Scientist: The target is a Dabb family protein from Methylothermaceae, possibly just one domain of it: MKYWLLVSWLFFCGAAMAGDLERPGRVKHVVLIQLKNPEDLGRFMGLSKRLVKLPGVVRYSIGPTVPKEDERKEGFDVGVVVTLENRQALYDYLRHPRHQEIIEAMRPLVARIEVFDFVTH

The starting nanobody, numbered sequentially along its chain, is: QVQLVESGGALVQPGGSLRLSCAASGFSISLYDGRWYRQAPGKEREWVAGMNAFLLSESYEDSVKGRFTISRDDARNTVYLQMNSLKPEDTAVYYCNVDFAGDYWGQGTQVTVSS

Colleague: All the structures and binding effects here are model predictions, with nothing measured.

Scientist: The binder's F27, in CDR1, rests against Y91 on a target helix. Does F27G make it bind better?

Colleague: No, predicted binding goes down. Glycine hardly reaches Y91, and the binder's Y32 loses the target's L94 too. The ring probably both covers Y91 and steadies the loop, so we keep F27.

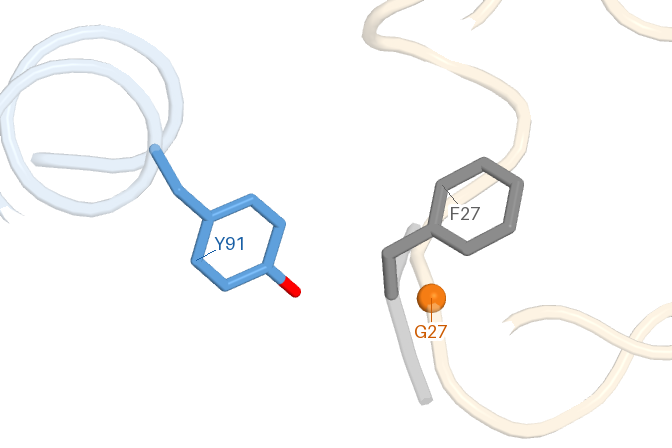
F27G beside the target's Y91, with the old side chain in gray, the new one in orange and target residues in blue. The close-ups each come from a single predicted structure, whose polar contacts are dashed; some don't hold up in repeat predictions, and the text doesn't count them.

Scientist: The binder's A101, in CDR3, touches the target's R87 and hydrogen-bonds to it through the backbone. Is A101L going to bind worse?

Colleague: No, better, by the prediction. Leucine keeps both interactions and also reaches the target's V27, L90 and D117. It seems to fill a partly nonpolar space that alanine is too short for. This mutant becomes the working design.

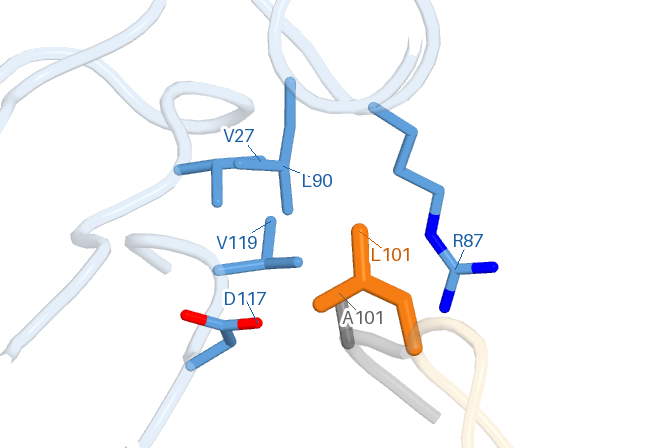
A101L with the target's V27, R87, L90, D117 and V119.

Scientist: The binder's N52, in CDR2, only grazes the target's I113. I claim N52D is a better binder than the working design. Do you agree?

Colleague: I disagree; it's predicted to bind far worse, and it has no reliable docked position. A negative charge beside a nonpolar side chain may be costly, but that's a guess. N52 stays.

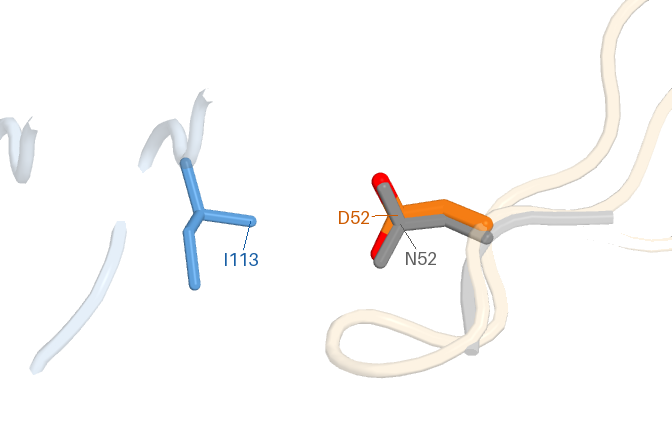
N52D near the target's I113.

Scientist: In CDR1, the binder's L31 lies against the target's Y91, L94 and R95. Is L31V likely to be harmful?

Colleague: No, it's predicted to be neutral. Valine touches the same residues, so a smaller nonpolar group seems sufficient. In CDR3, F100 gains a backbone hydrogen bond to the target's R87, and Y104 both hydrogen-bonds to and leans on that arginine. With no net gain, the working design is unchanged.

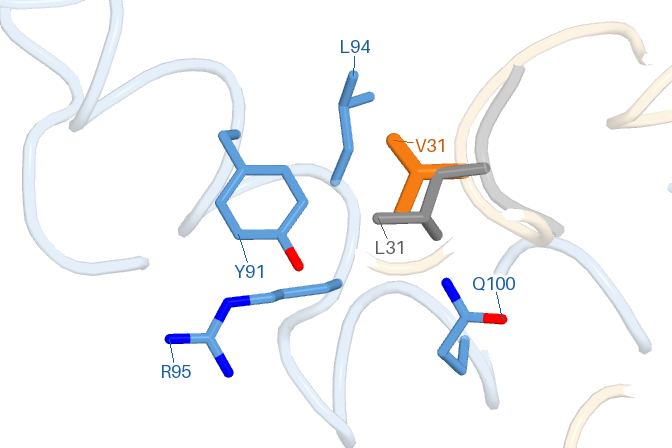
L31V with the target's Y91, L94, R95 and Q100.

Scientist: Now take S28D, L31V, E58T and D99N together. The binder's S28 has a backbone hydrogen bond to the target's Y91, and L31 meets Y91, L94 and R95. E58 in CDR2 and D99 in CDR3 have no lasting target contact. Does this combination improve binding?

Colleague: Yes, predicted binding goes up. D28 keeps the hydrogen bond and now lies against Y91, V31 keeps leucine's partners, and T58 and N99 remain off the target. The binder's L101 also extends to the target's F118 and V119. That broader packing may help, but no single swap can take the credit, and L31V alone is neutral. All four enter the working design.

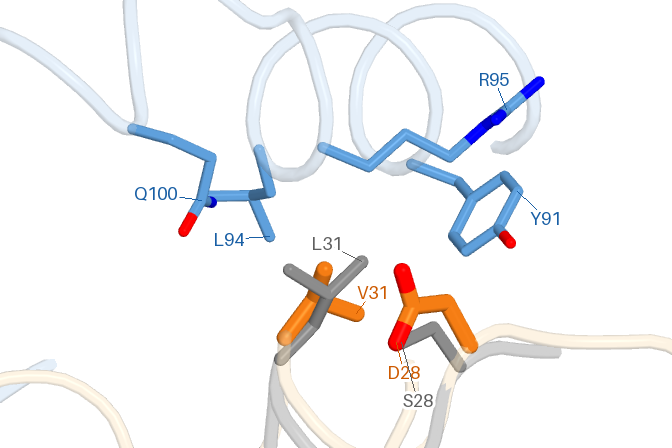
L31V and S28D with the target's Y91, L94, R95 and Q100.

Scientist: The binder's L101 now sits among the target's V27, R87, L90, D117, F118 and V119, with its backbone bonded to R87. Will L101Q bind worse?

Colleague: Yes, far worse in the model. Glutamine touches only R87, hydrogen-bonding to that residue's backbone, and the binder's F27 loses Y91. A polar amide is probably a poor match for the largely nonpolar patch that leucine covers. We keep L101.

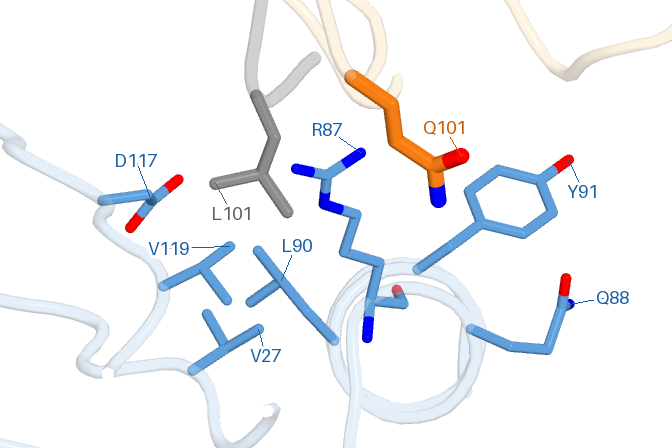
L101Q with the target's V27, R87, Q88, L90, Y91, D117 and V119.

Scientist: The binder's N52 still just brushes the target's I113. Suppose I say N52D improves on this newer working design. Agree or disagree?

Colleague: Disagree; the prediction is again far worse. This time there is a pose, with aspartate brushing I113 much as asparagine does, so the contacts don't explain the drop. The charge may be unwelcome there, or asparagine may help shape CDR2. The swap is dropped.

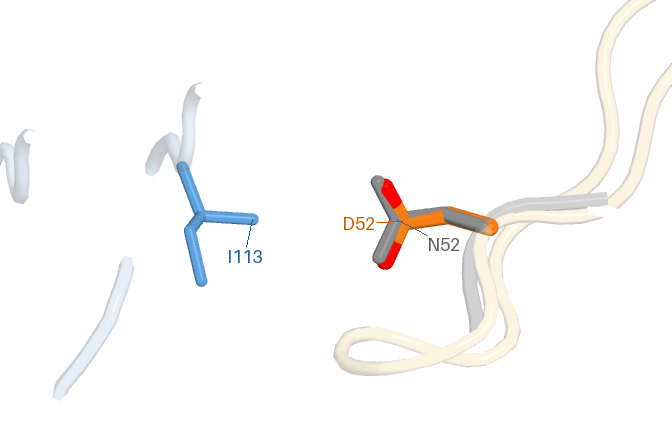
N52D beside the target's I113.

Scientist: In CDR2, the binder's F54 nestles among the target's I103, M106, R107, V110 and I113, with a backbone hydrogen bond to R107. Is F54L likely to hurt?

Colleague: Yes, the predicted harm is large. Leucine retains the hydrogen bond but packs only against I103 and I113, and the binder's L101 loses its backbone bond to R87. Being nonpolar apparently isn't enough, and it may take a broad ring to span this site between helix, loop and strand. F54 stays.

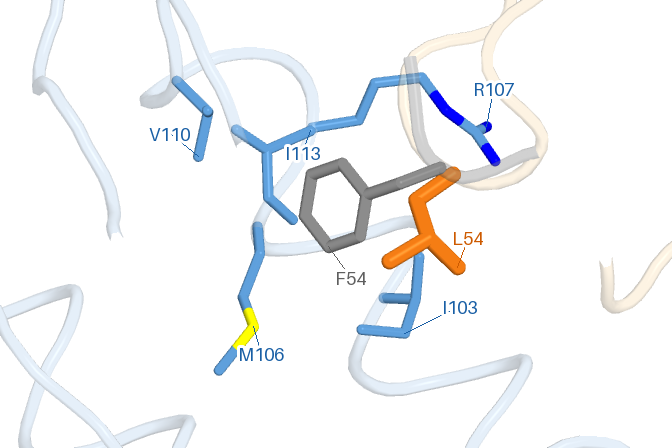
F54L with the target's I103, M106, R107, V110 and I113.

Scientist: Consider D28G, Y32V, N52G and F100L together. The binder's D28 touches and hydrogen-bonds to the target's Y91, Y32 meets Y91 and L94, and N52 skims I113. F100 lies against R87, L90 and Y91, with its backbone bonded to R87. Does this mutant bind better?

Colleague: No, it's expected to bind much worse. G28, V32 and G52 have no stable hold on the target, and L100 retains only Y91. The binder's V31 also loses Y91, while L101 loses F118 and V119. Shrinking so many side chains probably strips the packing around that helix, though the blame can't be divided. None is kept.

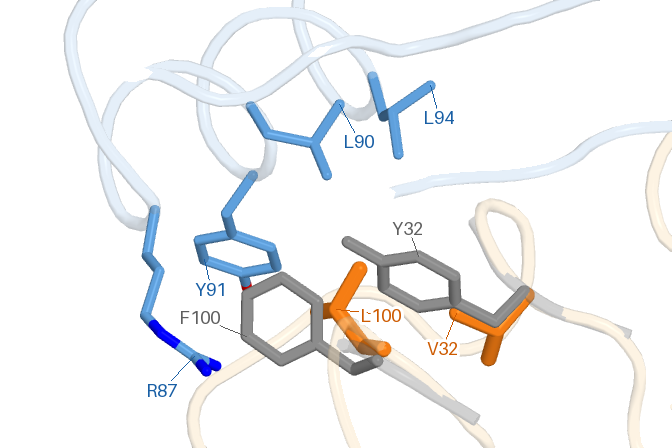
F100L and Y32V with the target's R87, L90, Y91 and L94.

Scientist: Back to the binder's F54, in its site between the target's I103 and I113. Is F54S going to bind worse?

Colleague: Yes, far worse by prediction, and the model can't place the binder with confidence. Small, polar serine presumably leaves that hydrophobic surface uncovered. The working design stands.

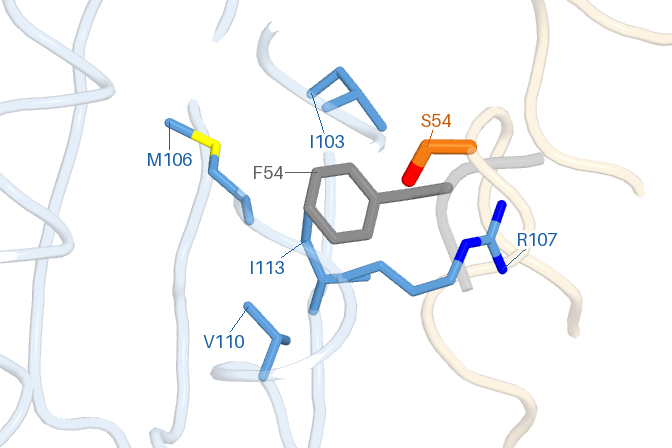
F54S with the target's I103, M106, R107, V110 and I113.

Scientist: At that same position, facing the target's I103, M106, R107, V110 and I113, I claim F54V beats the working design. Agree?

Colleague: No, its predicted binding is worse. Like leucine, valine keeps the backbone bond to R107 and packs only against I103 and I113, which again suggests the ring's reach matters. Those contacts don't explain why the smaller valine suffers less than leucine. We keep phenylalanine.

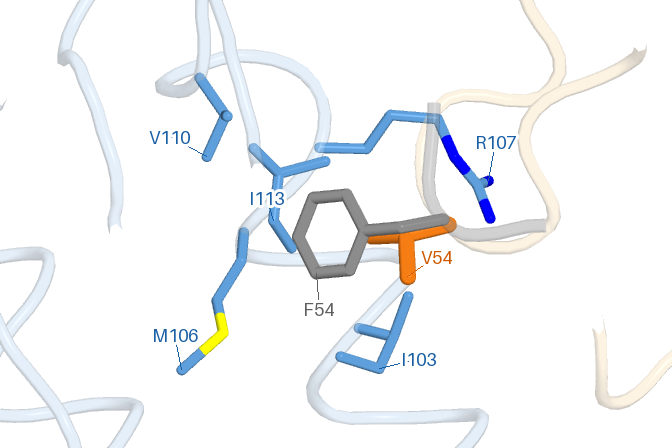
F54V with the target's I103, M106, R107, V110 and I113.

Scientist: The binder's F100 covers the target's R87, L90 and Y91 and has that backbone bond to R87. Is F100P likely to be harmful?

Colleague: Yes, very harmful in the model. Proline makes no lasting contact, and the neighboring L101 loses the target's V119. Proline lacks both the aromatic ring and a backbone NH, and it may also bend CDR3 out of position. F100 stays.

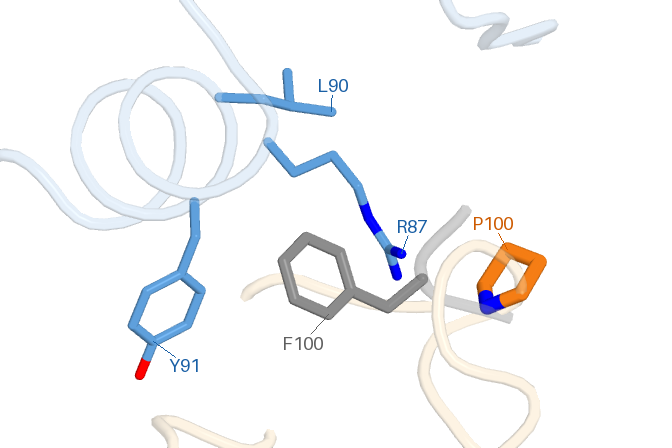
F100P with the target's R87, L90 and Y91.

Scientist: The binder's Y32, in CDR1, touches the target's Y91 and L94. Does Y32F strengthen binding?

Colleague: Yes, computed binding improves. Yet F32 touches only Y91, the binder's F54 stops packing against R107, and L101 loses its backbone bond to R87. The contacts don't account for the gain. Perhaps removing the hydroxyl spares the cost of burying a polar group. Y32F joins the working design.

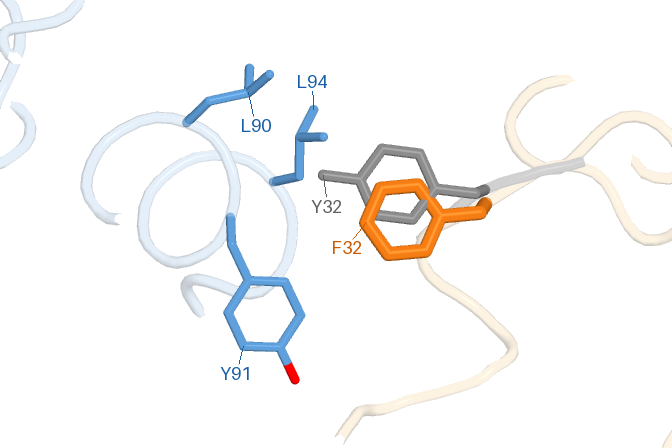
Y32F with the target's L90, Y91 and L94.

Scientist: The binder's N99, in CDR3, has no steady partner on the target. Will N99P bind worse?

Colleague: Yes, the predicted loss is large. Proline doesn't engage the target either, and the binder's F54 even regains its packing against R107, so contacts offer no explanation. Proline may restrict the backbone just ahead of F100 and L101. We keep N99.

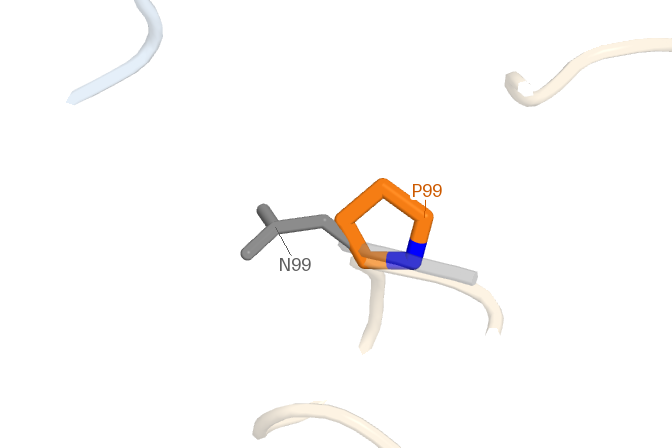
N99P, with no target residue close enough to draw.

Scientist: The binder's I29, in CDR1, also has no lasting target contact. My claim is that I29V is a better binder. Agree or disagree?

Colleague: Disagree; it's predicted to be about equal. Valine stays off the target too, though the binder's F32 picks up L94. Such a conservative swap probably leaves the loop much as it is. It isn't carried forward.

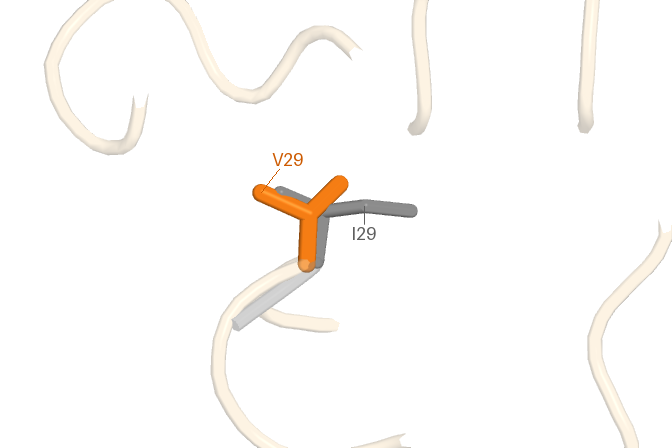
I29V, with no target residue near enough to show.

Scientist: The binder's L101 touches the target's V27, R87, L90, D117, F118 and V119. Is L101Y likely to do harm?

Colleague: Yes, a great deal, according to the prediction. Tyrosine touches only L90, and the binder's F100 loses both its packing and its backbone bond with R87. With alanine apparently too short and glutamine too polar, tyrosine may be too bulky for this space. Leucine stays.

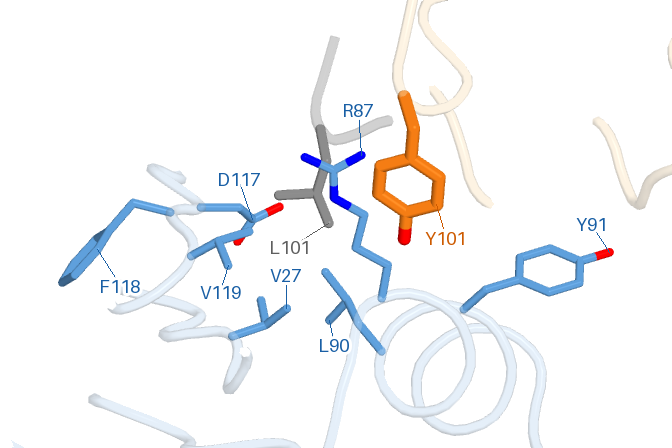
L101Y with the target's V27, R87, L90, Y91, D117, F118 and V119.

Scientist: Take D33N, G34P, L56R and N99P together. The binder's L56, in CDR2, rests on the target's R107, while D33 and G34 in CDR1 and N99 have no steady contact. Does binding improve?

Colleague: No, predicted binding falls sharply. R56 forms a salt bridge with the target's E104 and still touches R107, but that brings positive charges close together. N33, P34 and P99 stay off the target. The binder's F54 regains packing against R107, while V31 loses Y91 and F100 loses R87. N99P alone is very damaging, so it could explain the drop, and the other swaps can't be judged separately. None is kept.

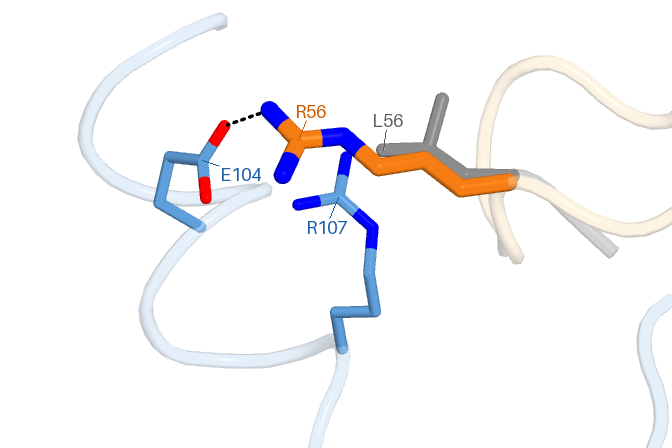
L56R with the target's E104 and R107.

Scientist: What about N52L, F54N, L56R and F100L together? The binder's N52 skims the target's I113, and F54 meets I103, M106, V110 and I113 while bonding to R107. L56 rests on R107, and F100 engages R87, L90 and Y91. Is this mutant going to bind worse?

Colleague: Yes, far worse in the model, with no trustworthy pose. Losing the rings at both 54 and 100 plausibly undermines both CDR2 and CDR3, but the individual effects can't be separated. The working design is unchanged.

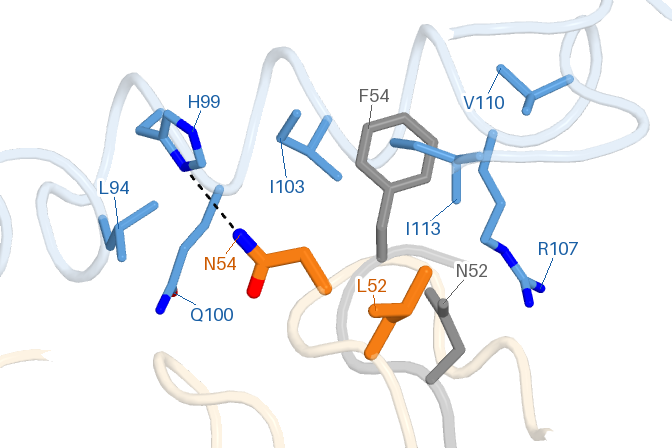
F54N and N52L with the target's L94, H99, Q100, I103, R107, V110 and I113.

Scientist: So which design is best overall?

Colleague: The one carrying S28D, L31V, Y32F, E58T, D99N and A101L. It's predicted to bind far better than the start, with a confidently modelled interface. Its sequence is: QVQLVESGGALVQPGGSLRLSCAASGFDISVFDGRWYRQAPGKEREWVAGMNAFLLSTSYEDSVKGRFTISRDDARNTVYLQMNSLKPEDTAVYYCNVNFLGDYWGQGTQVTVSS

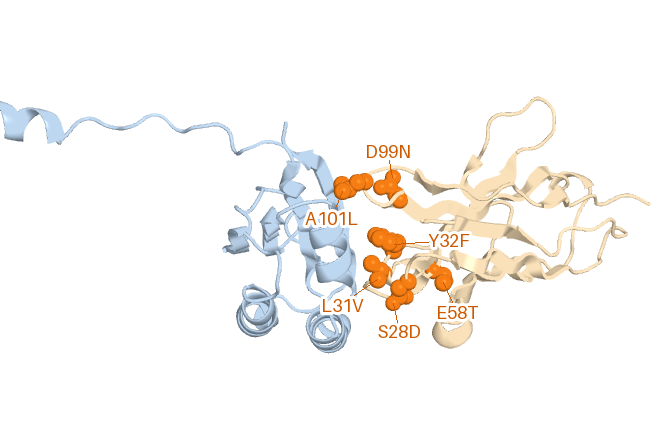
The final complex, with the target in pale blue, the binder in pale orange and side chains that differ from the start as orange spheres.

Scientist: What does this target want from a binder?

Colleague: The predictions favor well-fitted nonpolar side chains from all three loops. In CDR1, they favor F27 and F32 against the target's Y91, with a backbone hydrogen bond from position 28. Either valine or leucine at 31 covers Y91, L94 and R95.

In CDR2, they favor phenylalanine at 54 across the target's I103, M106, V110 and I113, with its backbone bonded to R107. Beside it, L55 meets V110 and I113, and L56 meets R107, though neither is varied alone.

In CDR3, they favor F100 over the target's R87, L90 and Y91, and leucine at 101 reaching toward V27, F118 and V119. The binder's Y104 adds a hydrogen bond to R87.

They argue against glycine at 27, smaller side chains at 54, glutamine or tyrosine at 101, and proline at 99 or 100. They also disfavor aspartate at 52, a position that matters even though it hardly touches the target.